# Improving a nanobody against a Clostridium protein

The target is a cysteine-rich VLP domain-containing protein from Clostridium, possibly a single domain of it.

Target sequence: MRKVDNCKACSASVNVPQKDIDKALEDLKRIKKIKLADDETYIDRLKICSSCQCLEYNTTCNQCGCIVQIKAKVKDSRCPYPKNSKW

Starting nanobody, numbered sequentially rather than by an antibody scheme: EVQLVESGGGLVQPGGSLRLSCAASGFIFSFLPMSWVRQAPGKGLEWVATIGAGGSFTDYVDSVKGRFTISRDNAKKSLYLQMNSLRAEDTAVYYCAANSLLGGPYDPNFLYRGQGTLVTVSS

Here is the predicted structure of the unmutated complex.
């Protein structure tokens, strides 16, 4: 729809470095009310997201505005795809 | 240590405006969708609005659409709610909240929530 304000690089990330994702994942491990998905589940979820047309910039789902590399690591999380979660 | 600190609440007449601010620290603010939720006296929490991590996704509960605008400044680690055309029904404590990452953008369960700022709309 709108892409006229492409200076989102000034306030929003277009490309998210893996180092920042790794830092966020470490922060998740310290949150007591969050349970982490096992590696197999995480990899499977990311595979599904990588082929989804709702994924923008290889990081951001346009259905919730989440960074998928972070959301997919949360064990009890569900994909927000309308009507039928893809995972 | 995570902190979310709301400000900007106060007393306003019906039809008036307020701008709420939320200062965030202790986590990578730009990686989480953020929400405003509110609690009217004697009621449960009600979701008001959500903005995505990058700022491009926004959505609102029907009762505030066209009157409230959510925004964020990731460089300042700040979340905002511009509230116009306020009504008595908008009276509540407003909380800044970070998305739980469990479901969609409307989930009232949050990873972090601030202490709240009181908005009173009264003649």
């Amino acid at each position: 729809m709108r892409k006229v304000d492409n200076c989102k690089a000034c306030s929003a990330s277009v490309n998210v470095p893996q180092k920042d994702i790794d830092k966020a994942l470490e922060d998740l491990k310290r949150i007591k009310k969050i349970k982490l998905a096992d590696d197999e589940t995480y990899i499977d979820r990311l595979k599904i997201c990588s082929s989804c047309q709702c994924l923008e910039y290889n990081t951001t789902c346009n259905q919730c505005g989440c960074i998928v590399q972070i959301k997919a690591k949360v064990k009890d999380s569900r994909c927000p795809y309308p009507k039928n979660s893809k995972w | 240590e995570v902190q979310l600190v709301e400000s900007g609440g106060g007393l306003v007449q019906p039809g008036g405006s307020l701008r709420l601010s939320c200062a965030a620290s202790g986590f990578i603010f730009s990686f989480l969708p953020m929400s405003w939720v509110r609690q009217a006296p004697g009621k449960g929490l009600e979701w008001v609005a959500t903005i995505g991590a990058g700022g491009s996704f926004t959505d609102y509960v029907d009762s505030v659409k066209g009157r409230f605008t959510i925004s964020r400044d990731n460089a300042k680690k700040s979340l905002y709610l511009q509230m116009n055309s306020l009504r008595a029904e908008d009276t509540a404590v407003y909380y800044c909240a970070a998305n739980s990452l469990l479901g969609g953008p409307y989930d009232p369960n949050f990873l972090y929530r601030g202490q709240g700022t009181l908005v009173t709309v009264s003649s």

Every structure and every effect on binding here is computed, not measured.

## Step 1

Problem: Binder Leu101 rests on target Val74, and its backbone hydrogen-bonds to Lys71 and Ser77. Binder Gly104 grazes target Pro80. Do Leu101→Gln and Gly104→Phe together lose or gain predicted affinity?

Solution: They lose predicted affinity, so the starting design remains the running best. The variant cannot be placed reliably on the target, leaving the cause unclear.

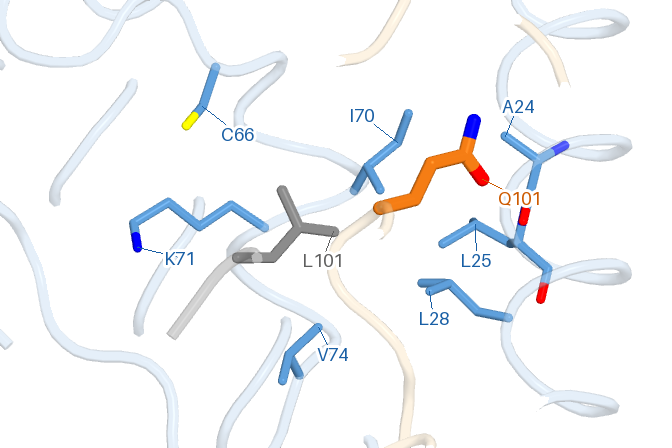
Leu101→Gln overlaid on the earlier pose near target Lys71 and Val74, with the old side chain gray, the new orange and target residues blue. These views use one predicted model apiece and draw its polar contacts as dashes; a bond that most other predictions lack is treated as absent in the text.

## Step 2

Problem: Binder Tyr112, in CDR3, only brushes target Ile31. Does Tyr112→Leu make a weaker predicted binder?

Solution: It is predicted stronger, in fact, and becomes the running best. Leu112 makes no lasting contact, but binder Phe27 now lies against Asp20, Lys23 and Ala24 on a target helix. The benefit is probably indirect, with a smaller residue letting CDR1 settle.

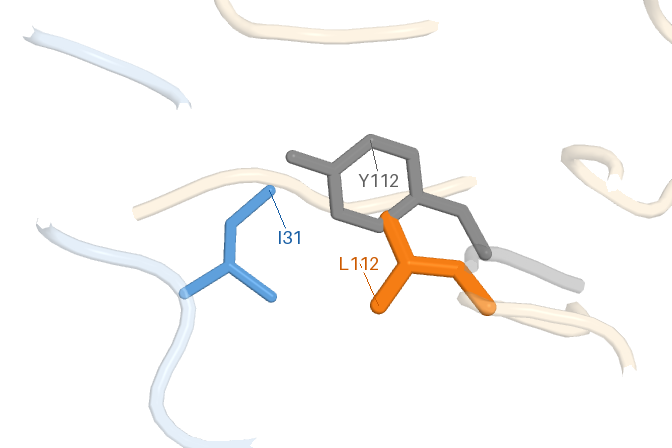
Tyr112→Leu beside target Ile31.

## Step 3

Problem: Binder Phe57, in CDR2, covers target Cys64 and Gly65. Is the Phe57→Val variant predicted to bind worse than the running best?

Solution: Yes, it is predicted worse and is dropped. Valine just reaches target Gly65. In this background, the shorter side chain seems to give up contact without finding a replacement.

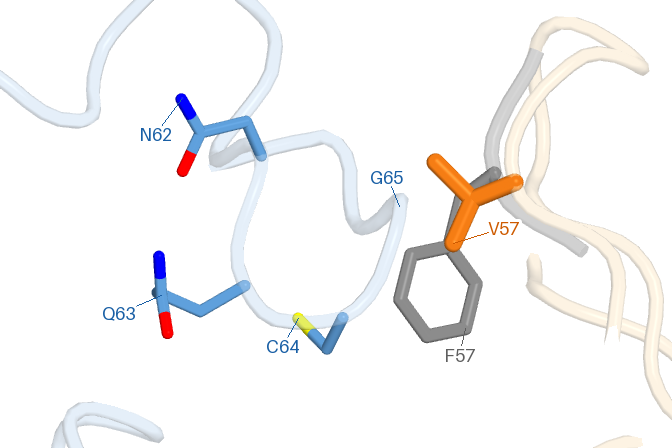
Phe57→Val near target Cys64 and Gly65.

## Step 4

Problem: Binder Gly54 has no stable contact, while Leu102 leans on target Asp76 and pairs its backbone with that of Arg78. Is the variant with Gly54→Leu and Leu102→Lys predicted to be the better binder?

Solution: Yes, it is predicted better, and both swaps are kept. Leu54 meets target Val16 and Ile67, and Lys102 adds a salt bridge to Asp76, though binder Leu101 loses packing against target Lys71. Hydrophobic burial and charge pairing may both contribute.

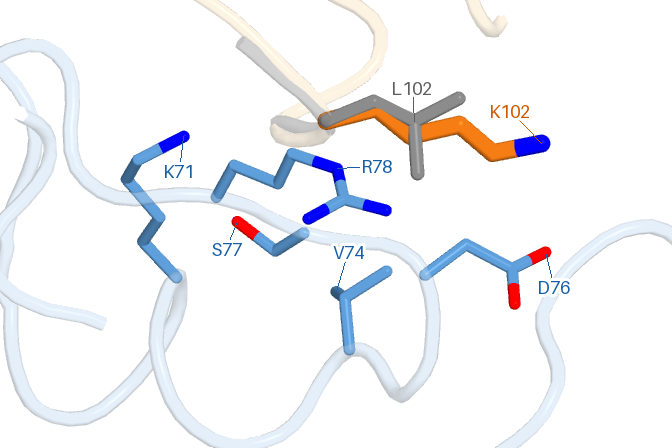
Leu102→Lys near target Asp76 and Arg78.

## Step 5

Problem: Binder Ser56 grazes target Cys7. If the binder carried Ser56→Arg, would its modelled binding get stronger?

Solution: No, modelled binding stays about the same, and serine remains. Arginine only skims target Tyr57, apparently finding no charged partner. Binder Leu54 trades target Val16 for Thr60, and binder Phe110 gains a backbone hydrogen bond to target Lys33.

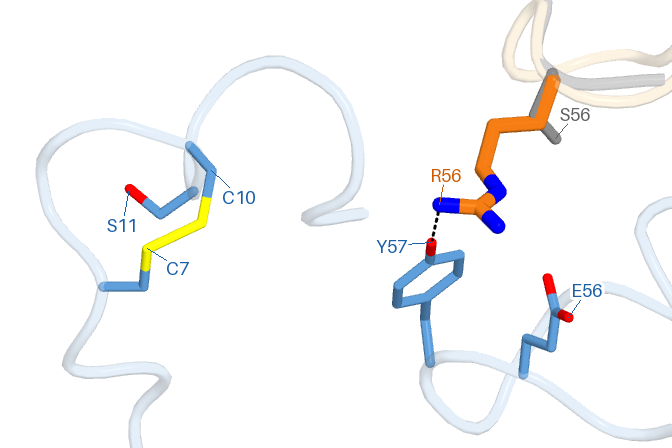
Ser56→Arg near target Cys7 and Tyr57.

## Step 6

Problem: The backbone of binder Gly103 hydrogen-bonds to target Lys71, while binder Tyr106 has no consistent partner. How do Gly103→Tyr and Tyr106→Leu affect the computed favorability of binding?

Solution: Computed favorability goes down, and neither swap is kept. Tyr103 loses the hydrogen bond and merely brushes target Lys71 and Arg78, while binder Leu106 remains unengaged. The loop may need glycine's small size or flexibility, though the swaps are not tested separately.

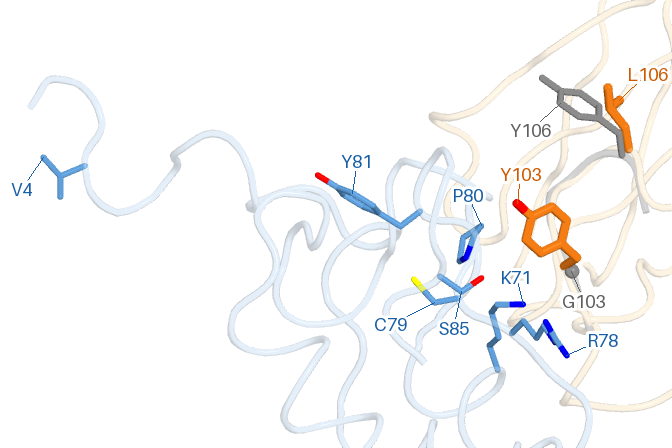
Gly103→Tyr and Tyr106→Leu with target Lys71, Arg78 and Pro80.

## Step 7

Problem: Binder Phe57 covers target Gln63, Cys64 and Gly65, and binder Lys102 forms a salt bridge with target Asp76. Do Phe57→Ile and Lys102→Gly lose or gain predicted affinity?

Solution: Neither is predicted, so the running best stands. Ile57 reaches target Met1, Arg2 and Lys3, and binder Ser56 and Thr58 pair backbones with target Val4 and Arg2. Gly102 loses the salt bridge, which plausibly cancels the gain at the target's N-terminus.

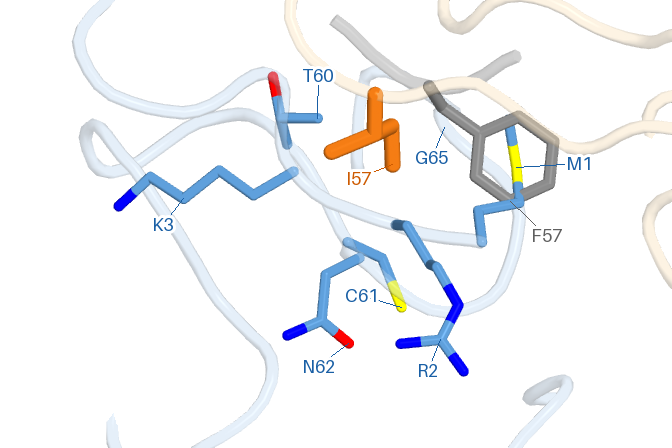
Phe57→Ile near target Met1, Arg2 and Lys3.

## Step 8

Problem: In CDR1, binder Ile28 touches target Asp27 and Leu28, and binder Pro33 sits on target Cys66. Do Ile28→Thr and Pro33→Met make a weaker predicted binder?

Solution: Yes, it is predicted far weaker and is discarded. Thr28 meets target Ala24 and hydrogen-bonds to Asp27, while Met33 moves to target Cys64. Binder Phe27 loses target Asp20 and Lys23, suggesting that one or both swaps unseat CDR1.

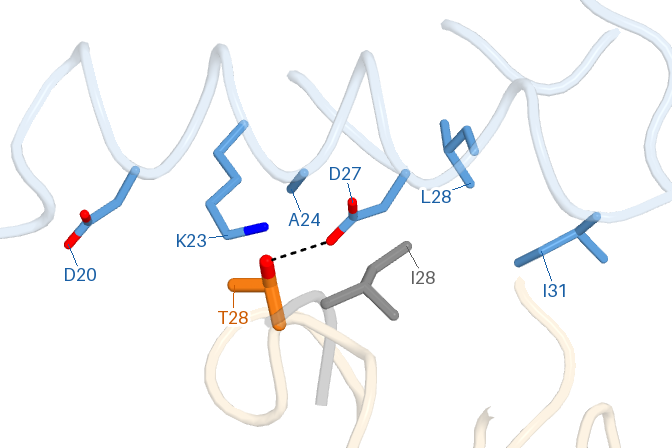
Ile28→Thr near target Ala24, Asp27 and Leu28.

## Step 9

Problem: Binder Phe31 nestles among target Val16, Asp20, Ile21, Ala24, Ile67 and Ile70, while binder Asp59 makes no lasting contact. Is the variant with Phe31→Trp and Asp59→Trp predicted to bind worse?

Solution: No, it is predicted comparable, and the running best stays. Trp31 keeps those target neighbors except Ile21, and Trp59 covers target Gln63, Cys64 and Gly65. Losses elsewhere, including binder Leu54's contact with target Val16, may offset the added surface.

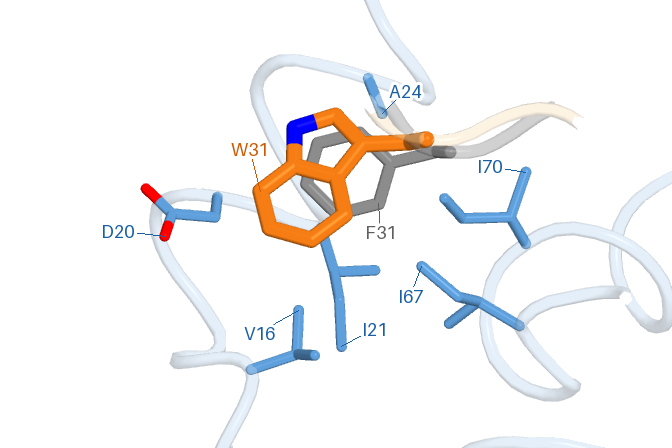
Phe31→Trp among target Val16, Ile21, Ile67 and Ile70.

## Step 10

Problem: Binder Ile28 contacts target Asp27 and Leu28, and binder Phe31 fills the largely hydrophobic patch nearby. Are Ile28→Leu and Phe31→Ile predicted to give a better binder?

Solution: No, it is predicted worse, and both swaps are dropped. The new leucine shifts to target Ala24, and the new isoleucine misses target Val16, Asp20 and Ile21. Shape and reach appear to matter as well as hydrophobicity.

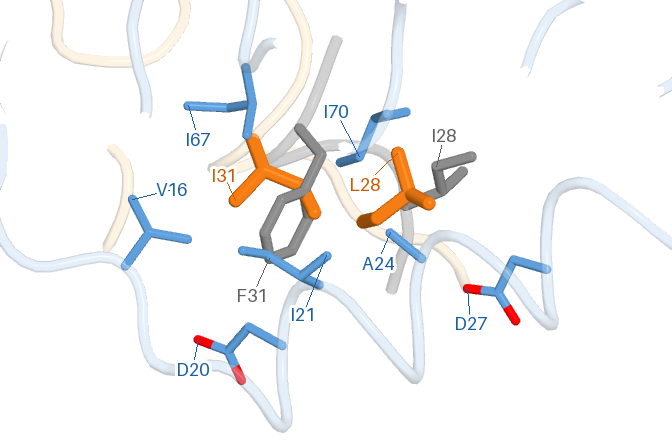
Phe31→Ile and Ile28→Leu with target Ala24, Asp27, Ile67 and Ile70.

## Step 11

Problem: Binder Ile28 lies against target Asp27 and Leu28. With Ile28→Asp alone, would modelled binding get stronger?

Solution: No, modelled binding weakens instead, so isoleucine stays. The aspartate leaves target Leu28 and sits close to Asp27, where the like charges probably repel. Binder Phe27 also loses target Asp20 and Lys23.

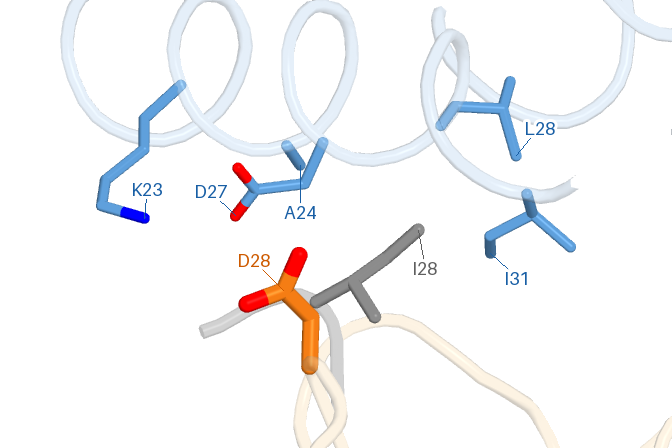
Ile28→Asp near target Asp27 and Leu28.

## Step 12

Problem: Binder Phe27 rests on target Asp20, Lys23 and Ala24, and binder Ile28 on target Asp27 and Leu28. How do Phe27→Lys and Ile28→Lys affect the computed favorability of binding?

Solution: Computed favorability falls sharply, and the pair is rejected. No dependable binding arrangement emerges, so contacts cannot explain the fall. Despite its aspartates, this target helix may prefer nonpolar partners to positive charges.

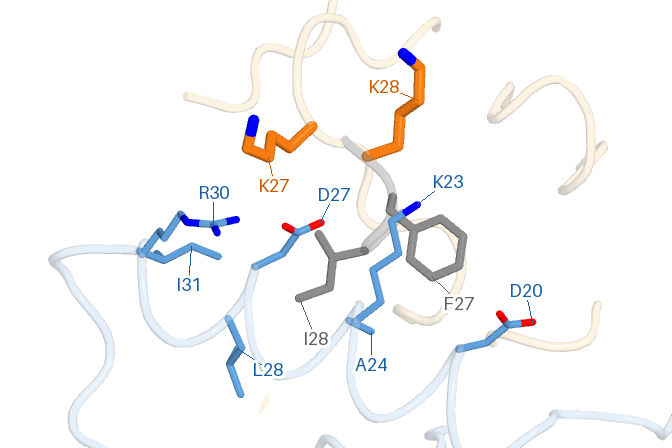
Ile28→Lys and Phe27→Lys overlaid on the earlier pose near target Asp20, Lys23 and Asp27.

## Step 13

Problem: Binder Phe57 covers target Gln63, Cys64 and Gly65 in a running best that now carries Leu54 and Lys102. Does Phe57→Val lose or gain predicted affinity here?

Solution: It gains predicted affinity and is carried forward. Val57 contacts target Met1 and Arg2, binder Thr50 also meets Met1, and binder Ser56 and Thr58 pair backbones with target Val4 and Arg2. The smaller residue seems to make room for the target's N-terminus along CDR2. The same swap loses in step 3, so its value apparently depends on one or both swaps from step 4.

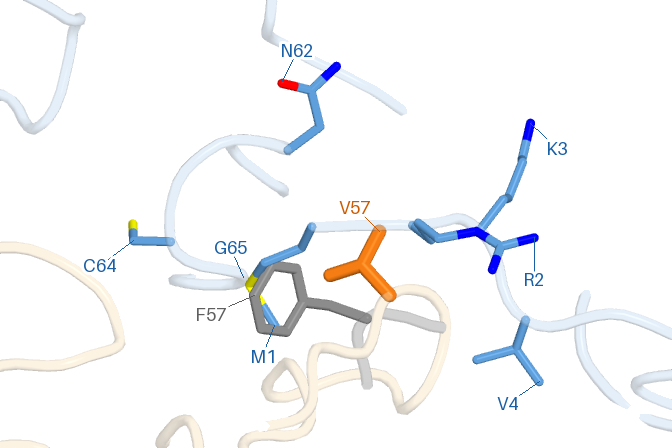
Phe57→Val near target Met1, Arg2 and Val4.

## Step 14

Problem: Binder Ile28 touches target Asp27 and Leu28, and binder Phe31 occupies the patch around target Ile21 and Ile67. Do Ile28→Thr and Phe31→Ala make a weaker predicted binder?

Solution: Yes, it is predicted weaker and is set aside. Thr28 hydrogen-bonds to target Asp27, but Ala31 hardly reaches the patch, and binder Phe27 loses its hold on the helix. The new polar bonds probably cannot repay the lost packing.

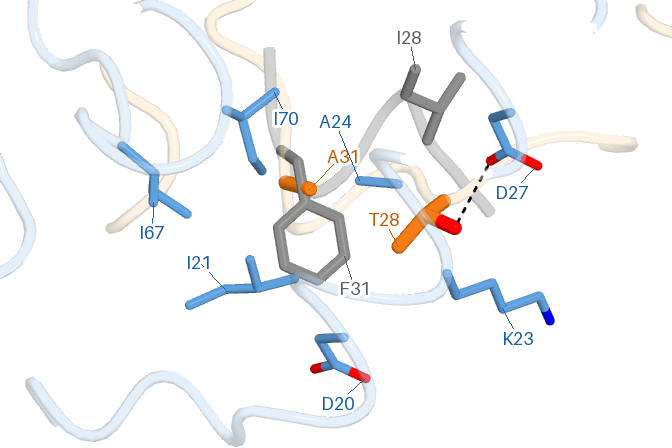
Phe31→Ala and Ile28→Thr with target Ala24, Asp27 and Ile70.

## Step 15

Problem: Binder Pro105 sits against target Met1, Gln63 and Cys64, while binder Leu112 has no stable contact. Is the variant with Pro105→Arg and Leu112→Tyr predicted to bind worse?

Solution: Yes, it is predicted far worse, and neither swap is kept. Arg105 hydrogen-bonds to the backbone of target Asn62 but gives up Met1 and Gln63. Tyr112 grazes target Ile31, and binder Phe27 loses the contacts gained in step 2. Both swaps may therefore carry a cost.

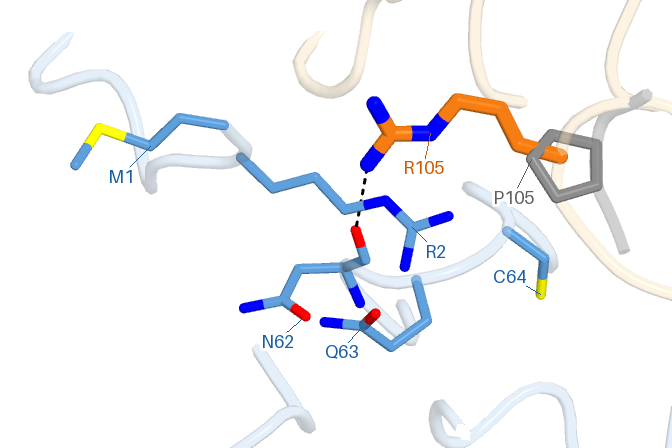
Pro105→Arg near target Met1, Asn62 and Cys64.

## Step 16

Problem: Binder Lys102 forms a salt bridge with target Asp76 and a backbone hydrogen bond with Arg78. Is the Lys102→Gly variant predicted to be the better binder?

Solution: No, it is predicted worse, so lysine stays. The backbone bond survives, but the packing and salt bridge with target Asp76 vanish. This lone swap suggests that the side chain itself matters, supporting the trade-off inferred in step 7.

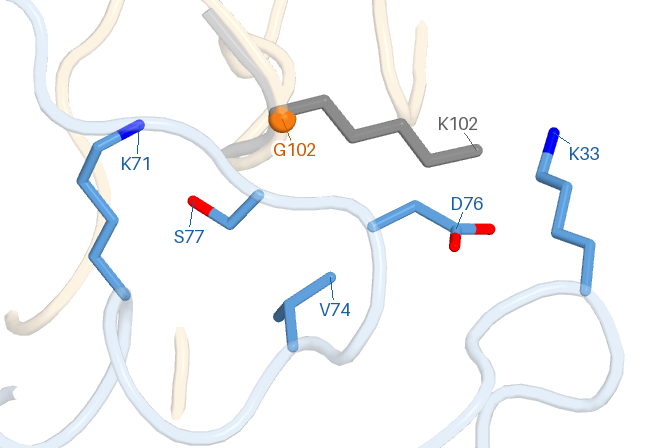
Lys102→Gly near target Asp76 and Ser77.

## Step 17

Problem: Binder Phe31 fills the target's hydrophobic patch, while binder Asn109 has no consistent partner. With Phe31→Ala and Asn109→Asp, would modelled binding get stronger?

Solution: No, modelled binding weakens greatly, and the running best holds. Ala31 retains only target Ile70, and binder Asp109 finds no partner. Binder Thr50, Ser56 and Val57 lose contacts with the target's N-terminus, so the disturbance appears to spread beyond CDR1.

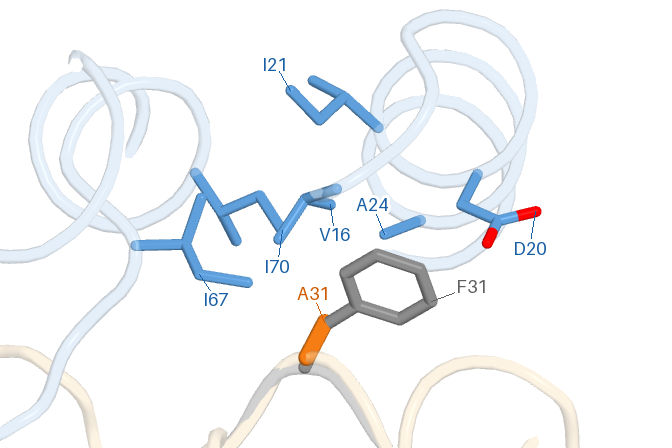
Phe31→Ala near target Val16, Ile67 and Ile70.

## Step 18

Problem: Binder Val57 touches target Met1 and Arg2, and binder Lys102 pairs with target Asp76. How do Val57→Thr and Lys102→Gly affect the computed favorability of binding?

Solution: Computed favorability drops steeply, and both swaps are discarded. The salt bridge is lost again, while Thr57 keeps valine's partners and adds target Lys3. The larger fall than in step 16 suggests that a polar hydroxyl suits this spot poorly, though the contacts do not show why.

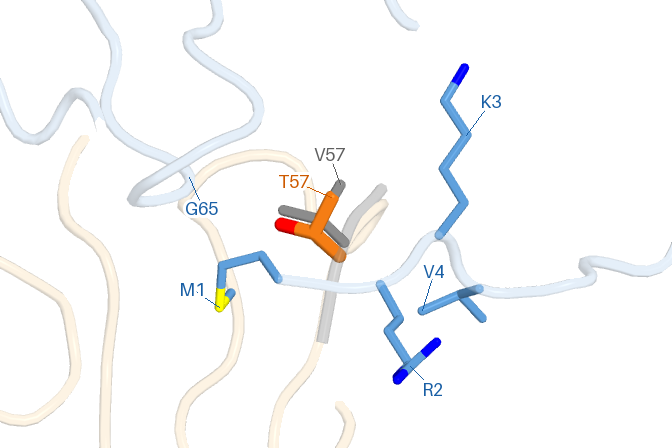
Val57→Thr near target Met1, Arg2 and Lys3.

## Step 19

Problem: Binder Phe31 contacts target Val16, Asp20, Ile21, Ala24, Ile67 and Ile70. Does Phe31→Ala alone lose or gain predicted affinity?

Solution: It loses predicted affinity, so phenylalanine stays. Alanine only brushes target Ala24, Ile67 and Ile70, and binder Phe27 loses its helix contacts. The ring probably both fills the patch and steadies CDR1. The steeper fall in step 17 hints at an additional cost from Asn109→Asp.

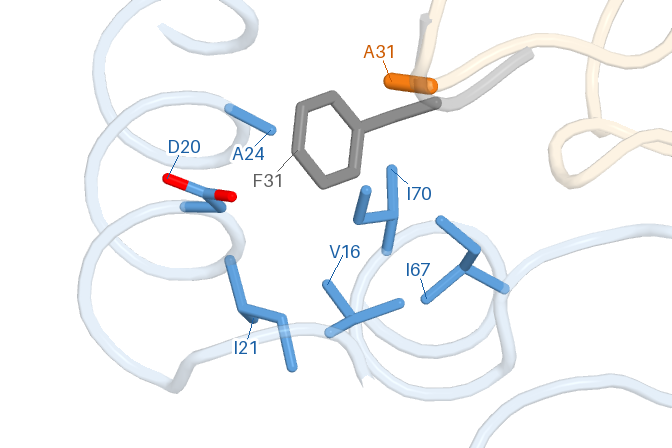
Phe31→Ala near target Ile21, Ala24 and Ile67.

## The final design

The overall best comes from step 13 and carries Gly54→Leu, Phe57→Val, Leu102→Lys and Tyr112→Leu. It is predicted to bind far better than the start, with moderate confidence in the modelled interface.

Final sequence: EVQLVESGGGLVQPGGSLRLSCAASGFIFSFLPMSWVRQAPGKGLEWVATIGALGSVTDYVDSVKGRFTISRDNAKKSLYLQMNSLRAEDTAVYYCAANSLKGGPYDPNFLLRGQGTLVTVSS

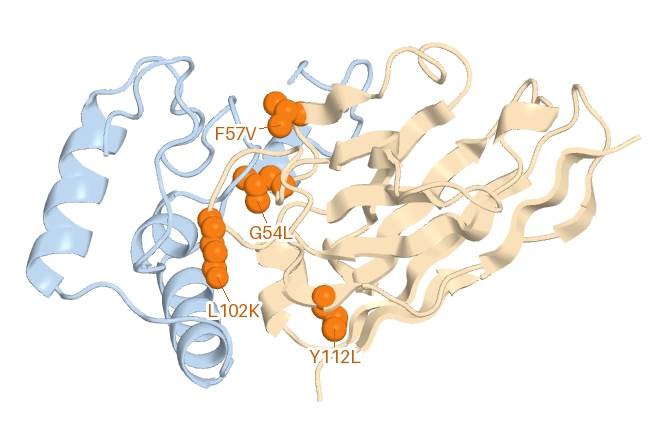
The final complex, with the target pale blue, the binder pale orange and side chains that differ from the start as orange spheres.

## What this target wants

In the binder's CDR1, the predictions favor well-fitted nonpolar side chains: Phe27 and Ile28 along the target helix, and a large aromatic at position 31. Shrinking that ring or introducing charge at binder positions 27 and 28 fares poorly.

In CDR2, they favor Leu54 against target Val16 and Ile67. With binder Leu54 and Lys102 present, a small nonpolar valine at 57 appears to let the loop pair with the target's N-terminus, while threonine seems a poor substitute.

In CDR3, they favor a positive Lys102 opposite target Asp76, and leucine over tyrosine at binder position 112. Binder Leu101, Gly103 and Pro105 also carry the interface and seem best left alone, although each is changed only alongside another swap. Throughout, the predictions discourage trading fitted packing for a new side-chain hydrogen bond.